# Tuning a minibinder against a serine acetyltransferase

The target, serine acetyltransferase from Gordonibacter pamelaeae (possibly a single domain): MLRKYGLEIPAAATIGGGLYLGHAFNITVNPAAVIGRNCNLHKGVTIGQENRGKRKGAPRIGDRVWIGANSTVVGNVSIGTDVLIAPNSYVNCDVPSHSIVLGSPCKIIPRANATEGYINSRV

The starting binder, 65 residues long: MYVKVIYKDGSEKIISPEEVREYAKDPNVVKLVFYDDKGEPSIMRLADPNQNREQVDIYLKAYEQ

This is the structural model for those sequences.
Amino acid sequence: MLRKYGLEIPAAATIGGGLYLGHAFNITVNPAAVIGRNCNLHKGVTIGQENRGKRKGAPRIGDRVWIGANSTVVGNVSIGTDVLIAPNSYVNCDVPSHSIVLGSPCKIIPRANATEGYINSRV
Amino acid sequence: MYVKVIYKDGSEKIISPEEVREYAKDPNVVKLVFYDDKGEPSIMRLADPNQNREQVDIYLKAYEQ
Repeated sequence: MLRKYGLEIPAAATIGGGLYLGHAFNITVNPAAVIGRNCNLHKGVTIGQENRGKRKGAPRIGDRVWIGANSTVVGNVSIGTDVLIAPNSYVNCDVPSHSIVLGSPCKIIPRANATEGYINSRV
Repeated sequence: MYVKVIYKDGSEKIISPEEVREYAKDPNVVKLVFYDDKGEPSIMRLADPNQNREQVDIYLKAYEQ
């Protein structure tokens, strides 16, 4: 059974205002994750920790990050501001601000205003 | 950039970026593979129609110019 709506967003997670959950189903956020303002998370998204190695820890995600359906962001990585992560992406590395991220393994493409037209923002 | 279409039967076809939206709607297509100017692939796996539309839009935005 989904936990009612399949959401696992713990109180311990640090999340900025304006979070949007598109089809809030099967979304999991690690308690140690940090998520900035006006982020959009879609169905099947996992923001998870890494238990070993150089990326041990959980992600720090900036403002205006759009994370497409069924994508995974894992480990002690920094995701900047204005980052558009395509559906079905696997992100285990740092992503600069103003980027589009594609695929598994992910490709990072610099793009000014990457999230323009995608973010449902209130703040 | 060029795009390779991969069908359910394993056959392949090279298409132009302008044709991507057409092929993403074809029920016999399982993936579109986008190759950059260095020949590095990004694999777009087709799913449901709404996700496919979002993926196509984002991939084309990324490879635009």

The target's strands offer a largely hydrophobic surface of Trp66, Leu84, Ile100 and Leu102, with Lys107 nearby. Its loops add Lys43, Ala86, Pro87, Asn88, Arg111, Ala114 and Tyr118. The binder lays its second helix across this site, while its loop residues Asp36 and Asp48 pair with the target's lysines.

Every structure and outcome here is computed, not measured. Each variant is built on the best design so far and compared with it.

## 1. What does P41K + Q55E do?

The binder's Pro41, in strand 4, has no steady target contact. Gln55, in helix 2, rests against target Pro87.

Prediction: The variant ranks higher, and both swaps carry forward. Glu55 keeps Pro87 and hydrogen-bonds to target Asn88, which binder Gln51 releases. Binder Lys61 gains bonds to the target backbone at Ala114 and Glu116. Lys41 makes no steady contact, so Glu55 is the more visible contributor, though neither swap is tested alone.

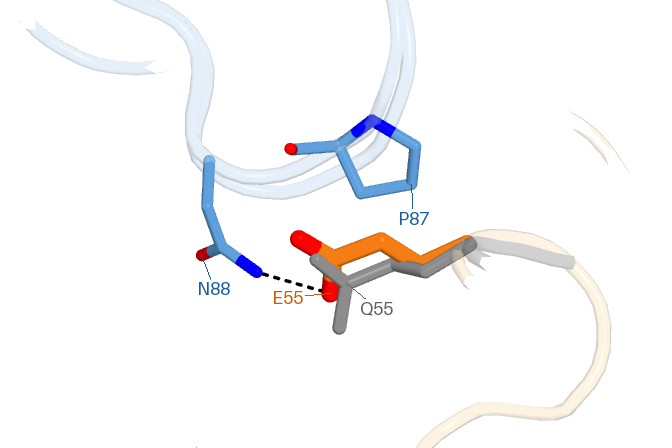
Q55E beside Pro87 and Asn88, with the old side chain gray, the new one orange and target residues blue. Dashes in these pictures mark polar contacts in a single prediction; the text counts only contacts that most of the models share.

## 2. How does K41W + I58Y fare?

Lys41 makes no lasting contact. Ile58, in helix 2, nestles among the target's Trp66, Leu84, Ala86 and Tyr118.

Prediction: It ranks far lower, with no reliable binding pose. Tyrosine may be too bulky for the space isoleucine fills, although Trp41 could also be responsible.

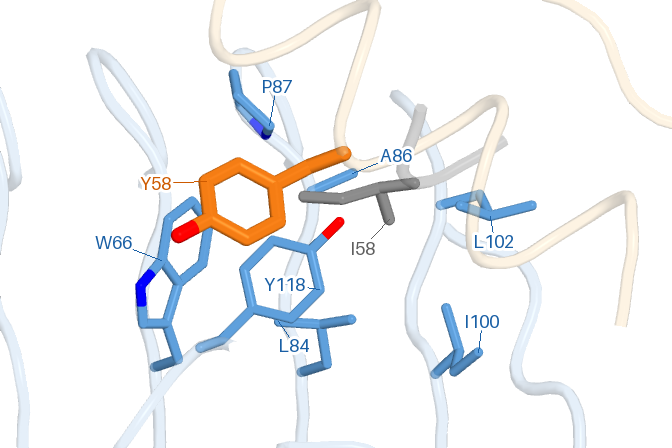
I58Y laid onto the earlier pose, among target Trp66, Leu84, Ala86 and Tyr118.

## 3. What comes of Q51D + Y59F?

Gln51, in a binder loop, now lacks a steady partner. Tyr59, in helix 2, leans on target Leu102.

Prediction: This pair ranks higher and is kept. Asp51 forms a salt bridge with target Lys43, and Phe59 covers target Leu102 and Gly103. Strand 4 also engages: binder Ile43 and Arg45 hydrogen-bond to target Ser104, and Lys41's backbone to target Lys107. Binder Lys61 loses its new backbone partners, and Ala62 leaves target Leu102. The added charge pair may help, as may shedding a hydroxyl beside a hydrophobic surface.

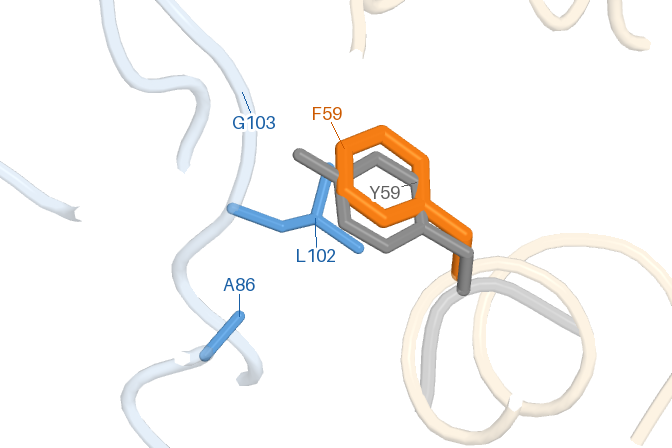
Y59F beside target Ala86, Leu102 and Gly103.

## 4. What happens with E40G + P49K?

Both positions lie in binder loops. Glu40 grazes target Lys107, while Pro49 has no steady contact.

Prediction: The variant ranks lower. Gly40 still grazes Lys107 and Lys49 meets target Asn88, but Asp51's salt bridge goes, along with some of Arg45's hold on target Ser104. Replacing a rigid proline may loosen the loop that positions Asp51.

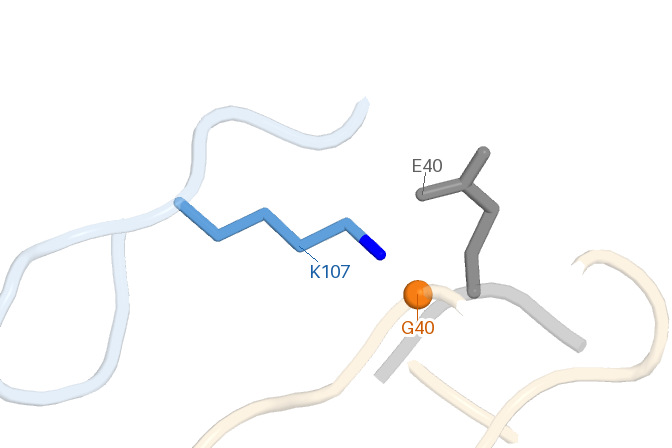
E40G beside target Lys107.

## 5. What about E40G + E64F?

Glu40, at the fringe of target Lys107, again becomes glycine. Glu64, in helix 2, has no steady target partner.

Prediction: This combination ranks higher and becomes the best design so far. Binder Asp36 forms a salt bridge with Lys107, as in the starting design, while Lys41's backbone bond to it disappears. Phe64 makes no steady contact, so the interface does not readily explain its role. Glycine at 40 is evidently tolerated, pointing to P49K as the likelier liability in variant 4.

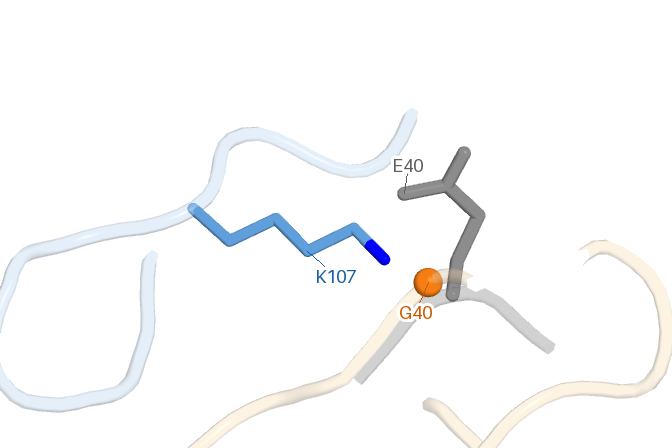
E40G in this variant, next to target Lys107.

## 6. Where does E54Y + E55Y land?

In helix 2, Glu54 lies against target Trp66. Glu55 contacts target Pro87 and Asn88, hydrogen-bonding to the latter.

Prediction: Far lower, and without a dependable pose. Neighboring aromatic rings may crowd this edge of the site, and tyrosine probably cannot reproduce Glu55's bond.

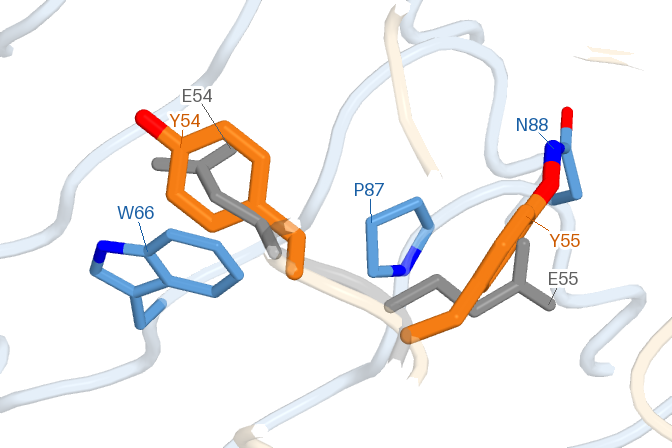
E54Y and E55Y near target Trp66, Pro87 and Asn88.

## 7. What does K41L + R45T change?

Both sit in strand 4. Lys41 brushes target Lys107, while Arg45 lies against target Ser104 and hydrogen-bonds to its side chain and backbone.

Prediction: The design ranks lower. Leu41 still only brushes Lys107, and Thr45 has no steady contact, a loss that Lys61's added contact with target Ala114 does not offset. Threonine is probably too short to reach Ser104.

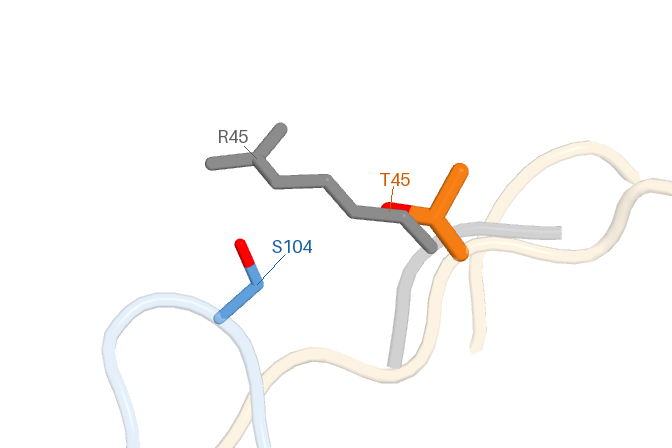
R45T beside target Ser104.

## 8. How does D51F + K61R compare?

Asp51 pairs with target Lys43. Lys61, in helix 2, stretches over target Leu84, Ile100 and Tyr118, its backbone bonding to target Arg111.

Prediction: It ranks far lower. Phe51 finds no steady partner. Arg61 gains bonds to the target backbone at Ala114 and Glu116 but leaves Leu84. Binder Asn52 meets target Pro87, while strand 4 loses much of its hold on target Ser104. The lost salt bridge and weakened strand contacts plausibly outweigh the gains.

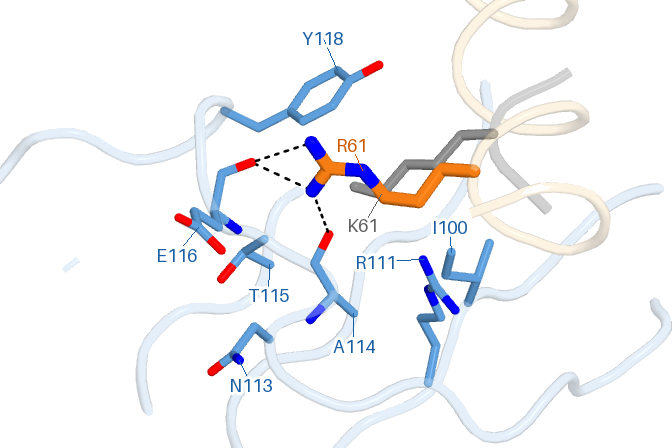
K61R among target Ile100, Arg111, Ala114, Glu116 and Tyr118.

## 9. What follows from D57I + K61I?

Asp57, in helix 2, only skims target Tyr118. Lys61 spans target Leu84, Ile100 and Tyr118.

Prediction: No convincing pose emerges, and the variant ranks far lower. Lysine's long, flexible stem can cover hydrophobic surface that a short, branched isoleucine may miss. Adding branched residues could also destabilize the helix.

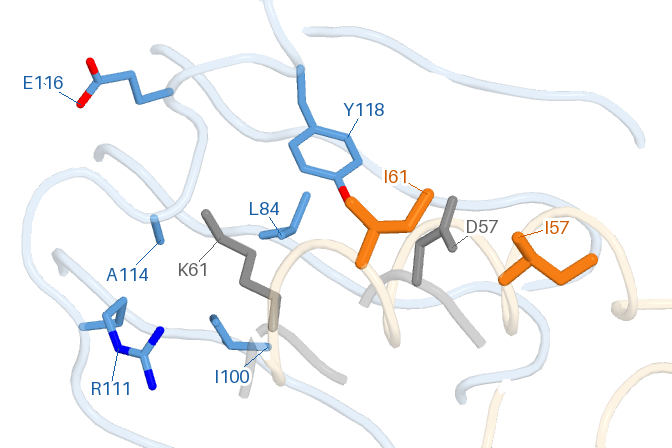
D57I and K61I laid onto the earlier pose, near target Leu84, Ile100 and Tyr118.

## 10. What is the effect of F59L + Q65M?

Phe59 covers target Leu102 and Gly103. Gln65, the binder's last residue, makes glancing contact with target Arg111.

Prediction: The pair ranks far lower. Met65 remains peripheral, and Leu59 keeps Leu102 but loses Gly103. Binder Lys61 picks up target Ala114, but Ile43 and Arg45 lose their hydrogen bonds to target Ser104. The broad phenyl ring may help seat that target loop against strand 4.

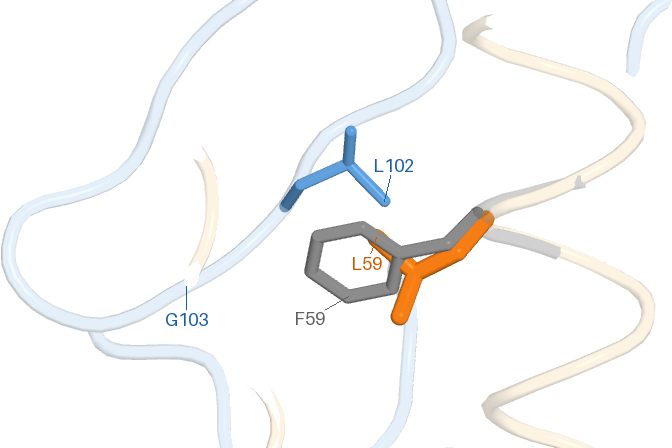
F59L beside target Leu102 and Gly103.

## 11. How does D36E + R45L turn out?

Asp36 forms a salt bridge with target Lys107, and Arg45 hydrogen-bonds to target Ser104.

Prediction: It ranks far lower, with its placement uncertain. Leucine's side chain cannot make arginine's hydrogen bonds. Glutamate keeps the negative charge, but its extra length may misplace it.

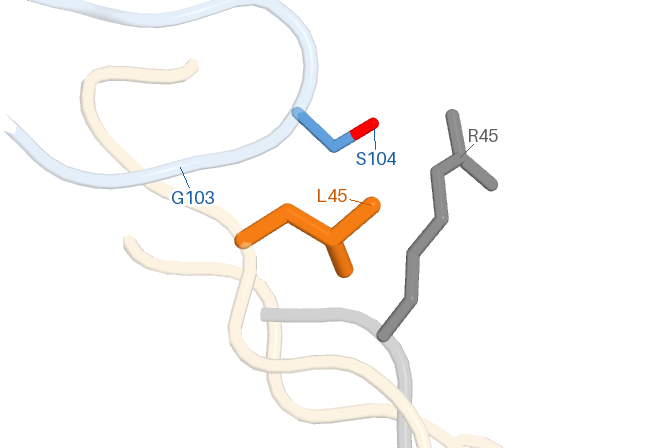
R45L laid onto the earlier pose, near target Gly103 and Ser104.

## 12. What does D57V + I58Y bring?

Asp57 sits at the edge of target Tyr118. Ile58 fills the space between target Trp66, Leu84, Ala86 and Tyr118.

Prediction: This variant ranks far lower and yields no trustworthy pose. Tyr58 has now fared badly with different partner swaps, strengthening the inference that its ring does not fit.

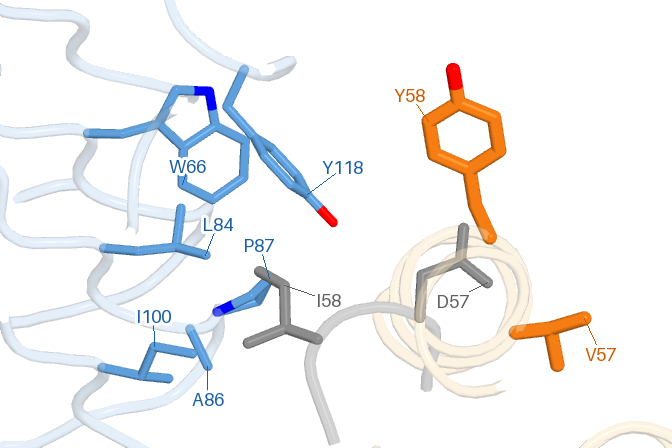
D57V and I58Y laid onto the earlier pose, near target Trp66, Leu84, Ala86 and Tyr118.

## 13. What happens with I43R + K61E?

The binder's Ile43 bonds backbone to backbone with target Ser104. Lys61 lies across target Leu84, Ile100 and Tyr118.

Prediction: The result ranks lower. Arg43 preserves the backbone bond, though Arg45 loses its own bond to Ser104's backbone. Glu61 still bonds to target Arg111 and adds a hydrogen bond to Tyr118, but gives up the hydrophobic packing, which is a plausible cost.

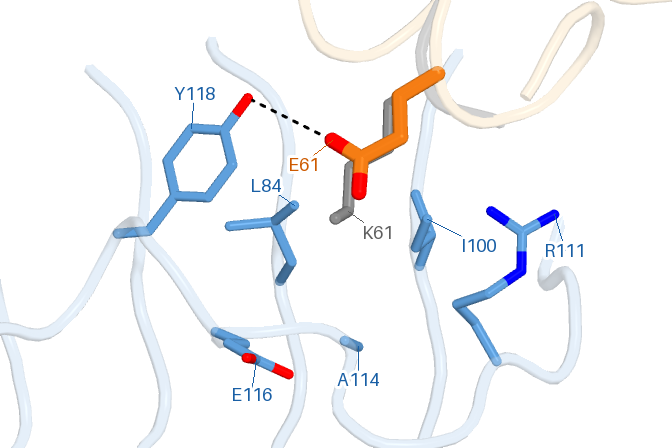
K61E among target Leu84, Ile100, Arg111 and Tyr118.

## 14. Where does D36E + A62S rank?

Asp36 pairs with target Lys107. Ala62, in helix 2, touches target Ile100, and its backbone bonds to target Arg111.

Prediction: It ranks far lower, lacking a credible pose. Serine puts a polar hydroxyl against hydrophobic surface and favors helices less than alanine. D36E also appears in variant 11, so it may share the blame.

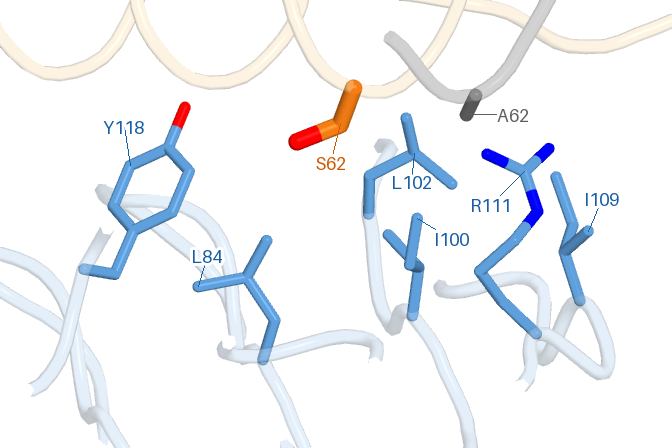
A62S laid onto the earlier pose, near target Ile100, Leu102 and Arg111.

## 15. What comes of E55M + Y63F?

Glu55 contacts target Pro87 and hydrogen-bonds to target Asn88. Tyr63, in helix 2, rests on target Ile109.

Prediction: The design ranks far lower, and its pose is unreliable. Methionine likely forfeits the Asn88 bond. Tyr63 loses only a hydroxyl, but that effect cannot be separated here.

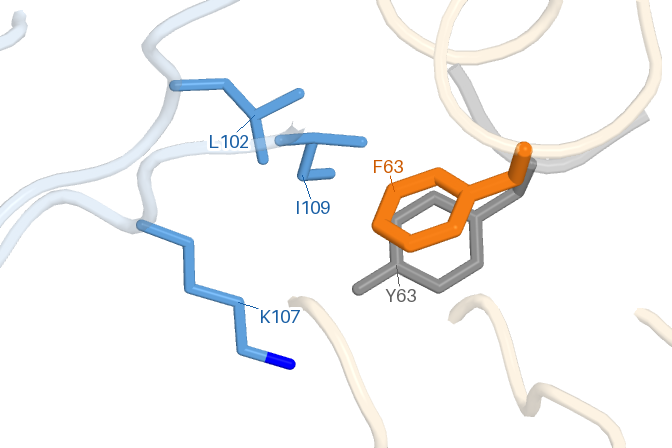
Y63F near target Leu102, Lys107 and Ile109.

## 16. How does R45S + E54W fare?

Arg45 holds target Ser104, and Glu54 sits against target Trp66.

Prediction: It ranks far lower, with no clear binding pose. Serine probably lacks arginine's reach, and tryptophan may crowd Trp66, echoing the aromatic swap at 54 in variant 6.

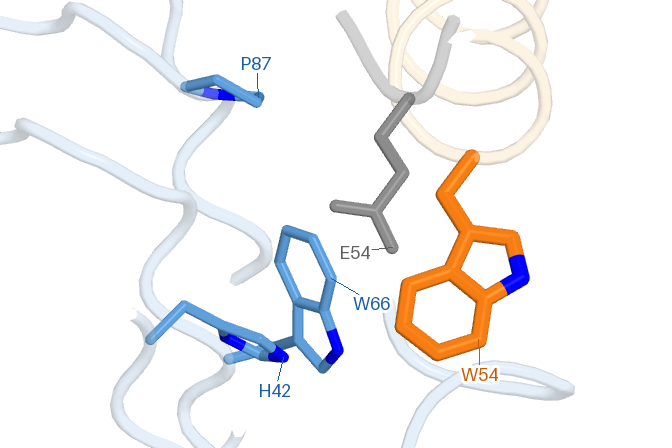
E54W near target His42, Trp66 and Pro87.

## The best design

Variant 5 is the best overall, carrying E40G + P41K + Q51D + Q55E + Y59F + E64F. It ranks far higher than the start, and its interface is predicted with confidence.

Its sequence: MYVKVIYKDGSEKIISPEEVREYAKDPNVVKLVFYDDKGGKSIMRLADPNDNREEVDIFLKAYFQ

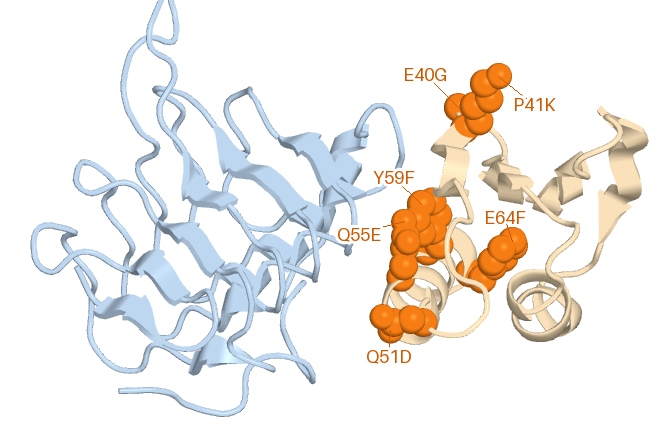
The final complex, with the target pale blue, the binder pale orange and side chains that differ from the start as orange spheres.

## What this target wants

The predictions favor a closely fitted helix on the target's hydrophobic surface. That means a compact, branched Ile58 beside target Trp66 and Leu84, an aromatic Phe59 over Leu102 and Gly103, a long Lys61 across Leu84, Ile100 and Tyr118, and a small, nonpolar Ala62 against Ile100. Binder Tyr63 adds cover on target Ile109, and Glu54 on Trp66.

Around that core, they favor polar groups with the right reach: binder Asp36 and Asp51 for target Lys107 and Lys43, Glu55 for Asn88, and Arg45 for Ser104, supported by the backbone at binder position 43.

Swaps always came in pairs, so individual lessons remain inferences. The predictions argue against large aromatics at binder positions 54, 55 and 58, shorter side chains at 45, 59 and 61, a longer acid at 36, and giving up Pro49 or the charge at 51.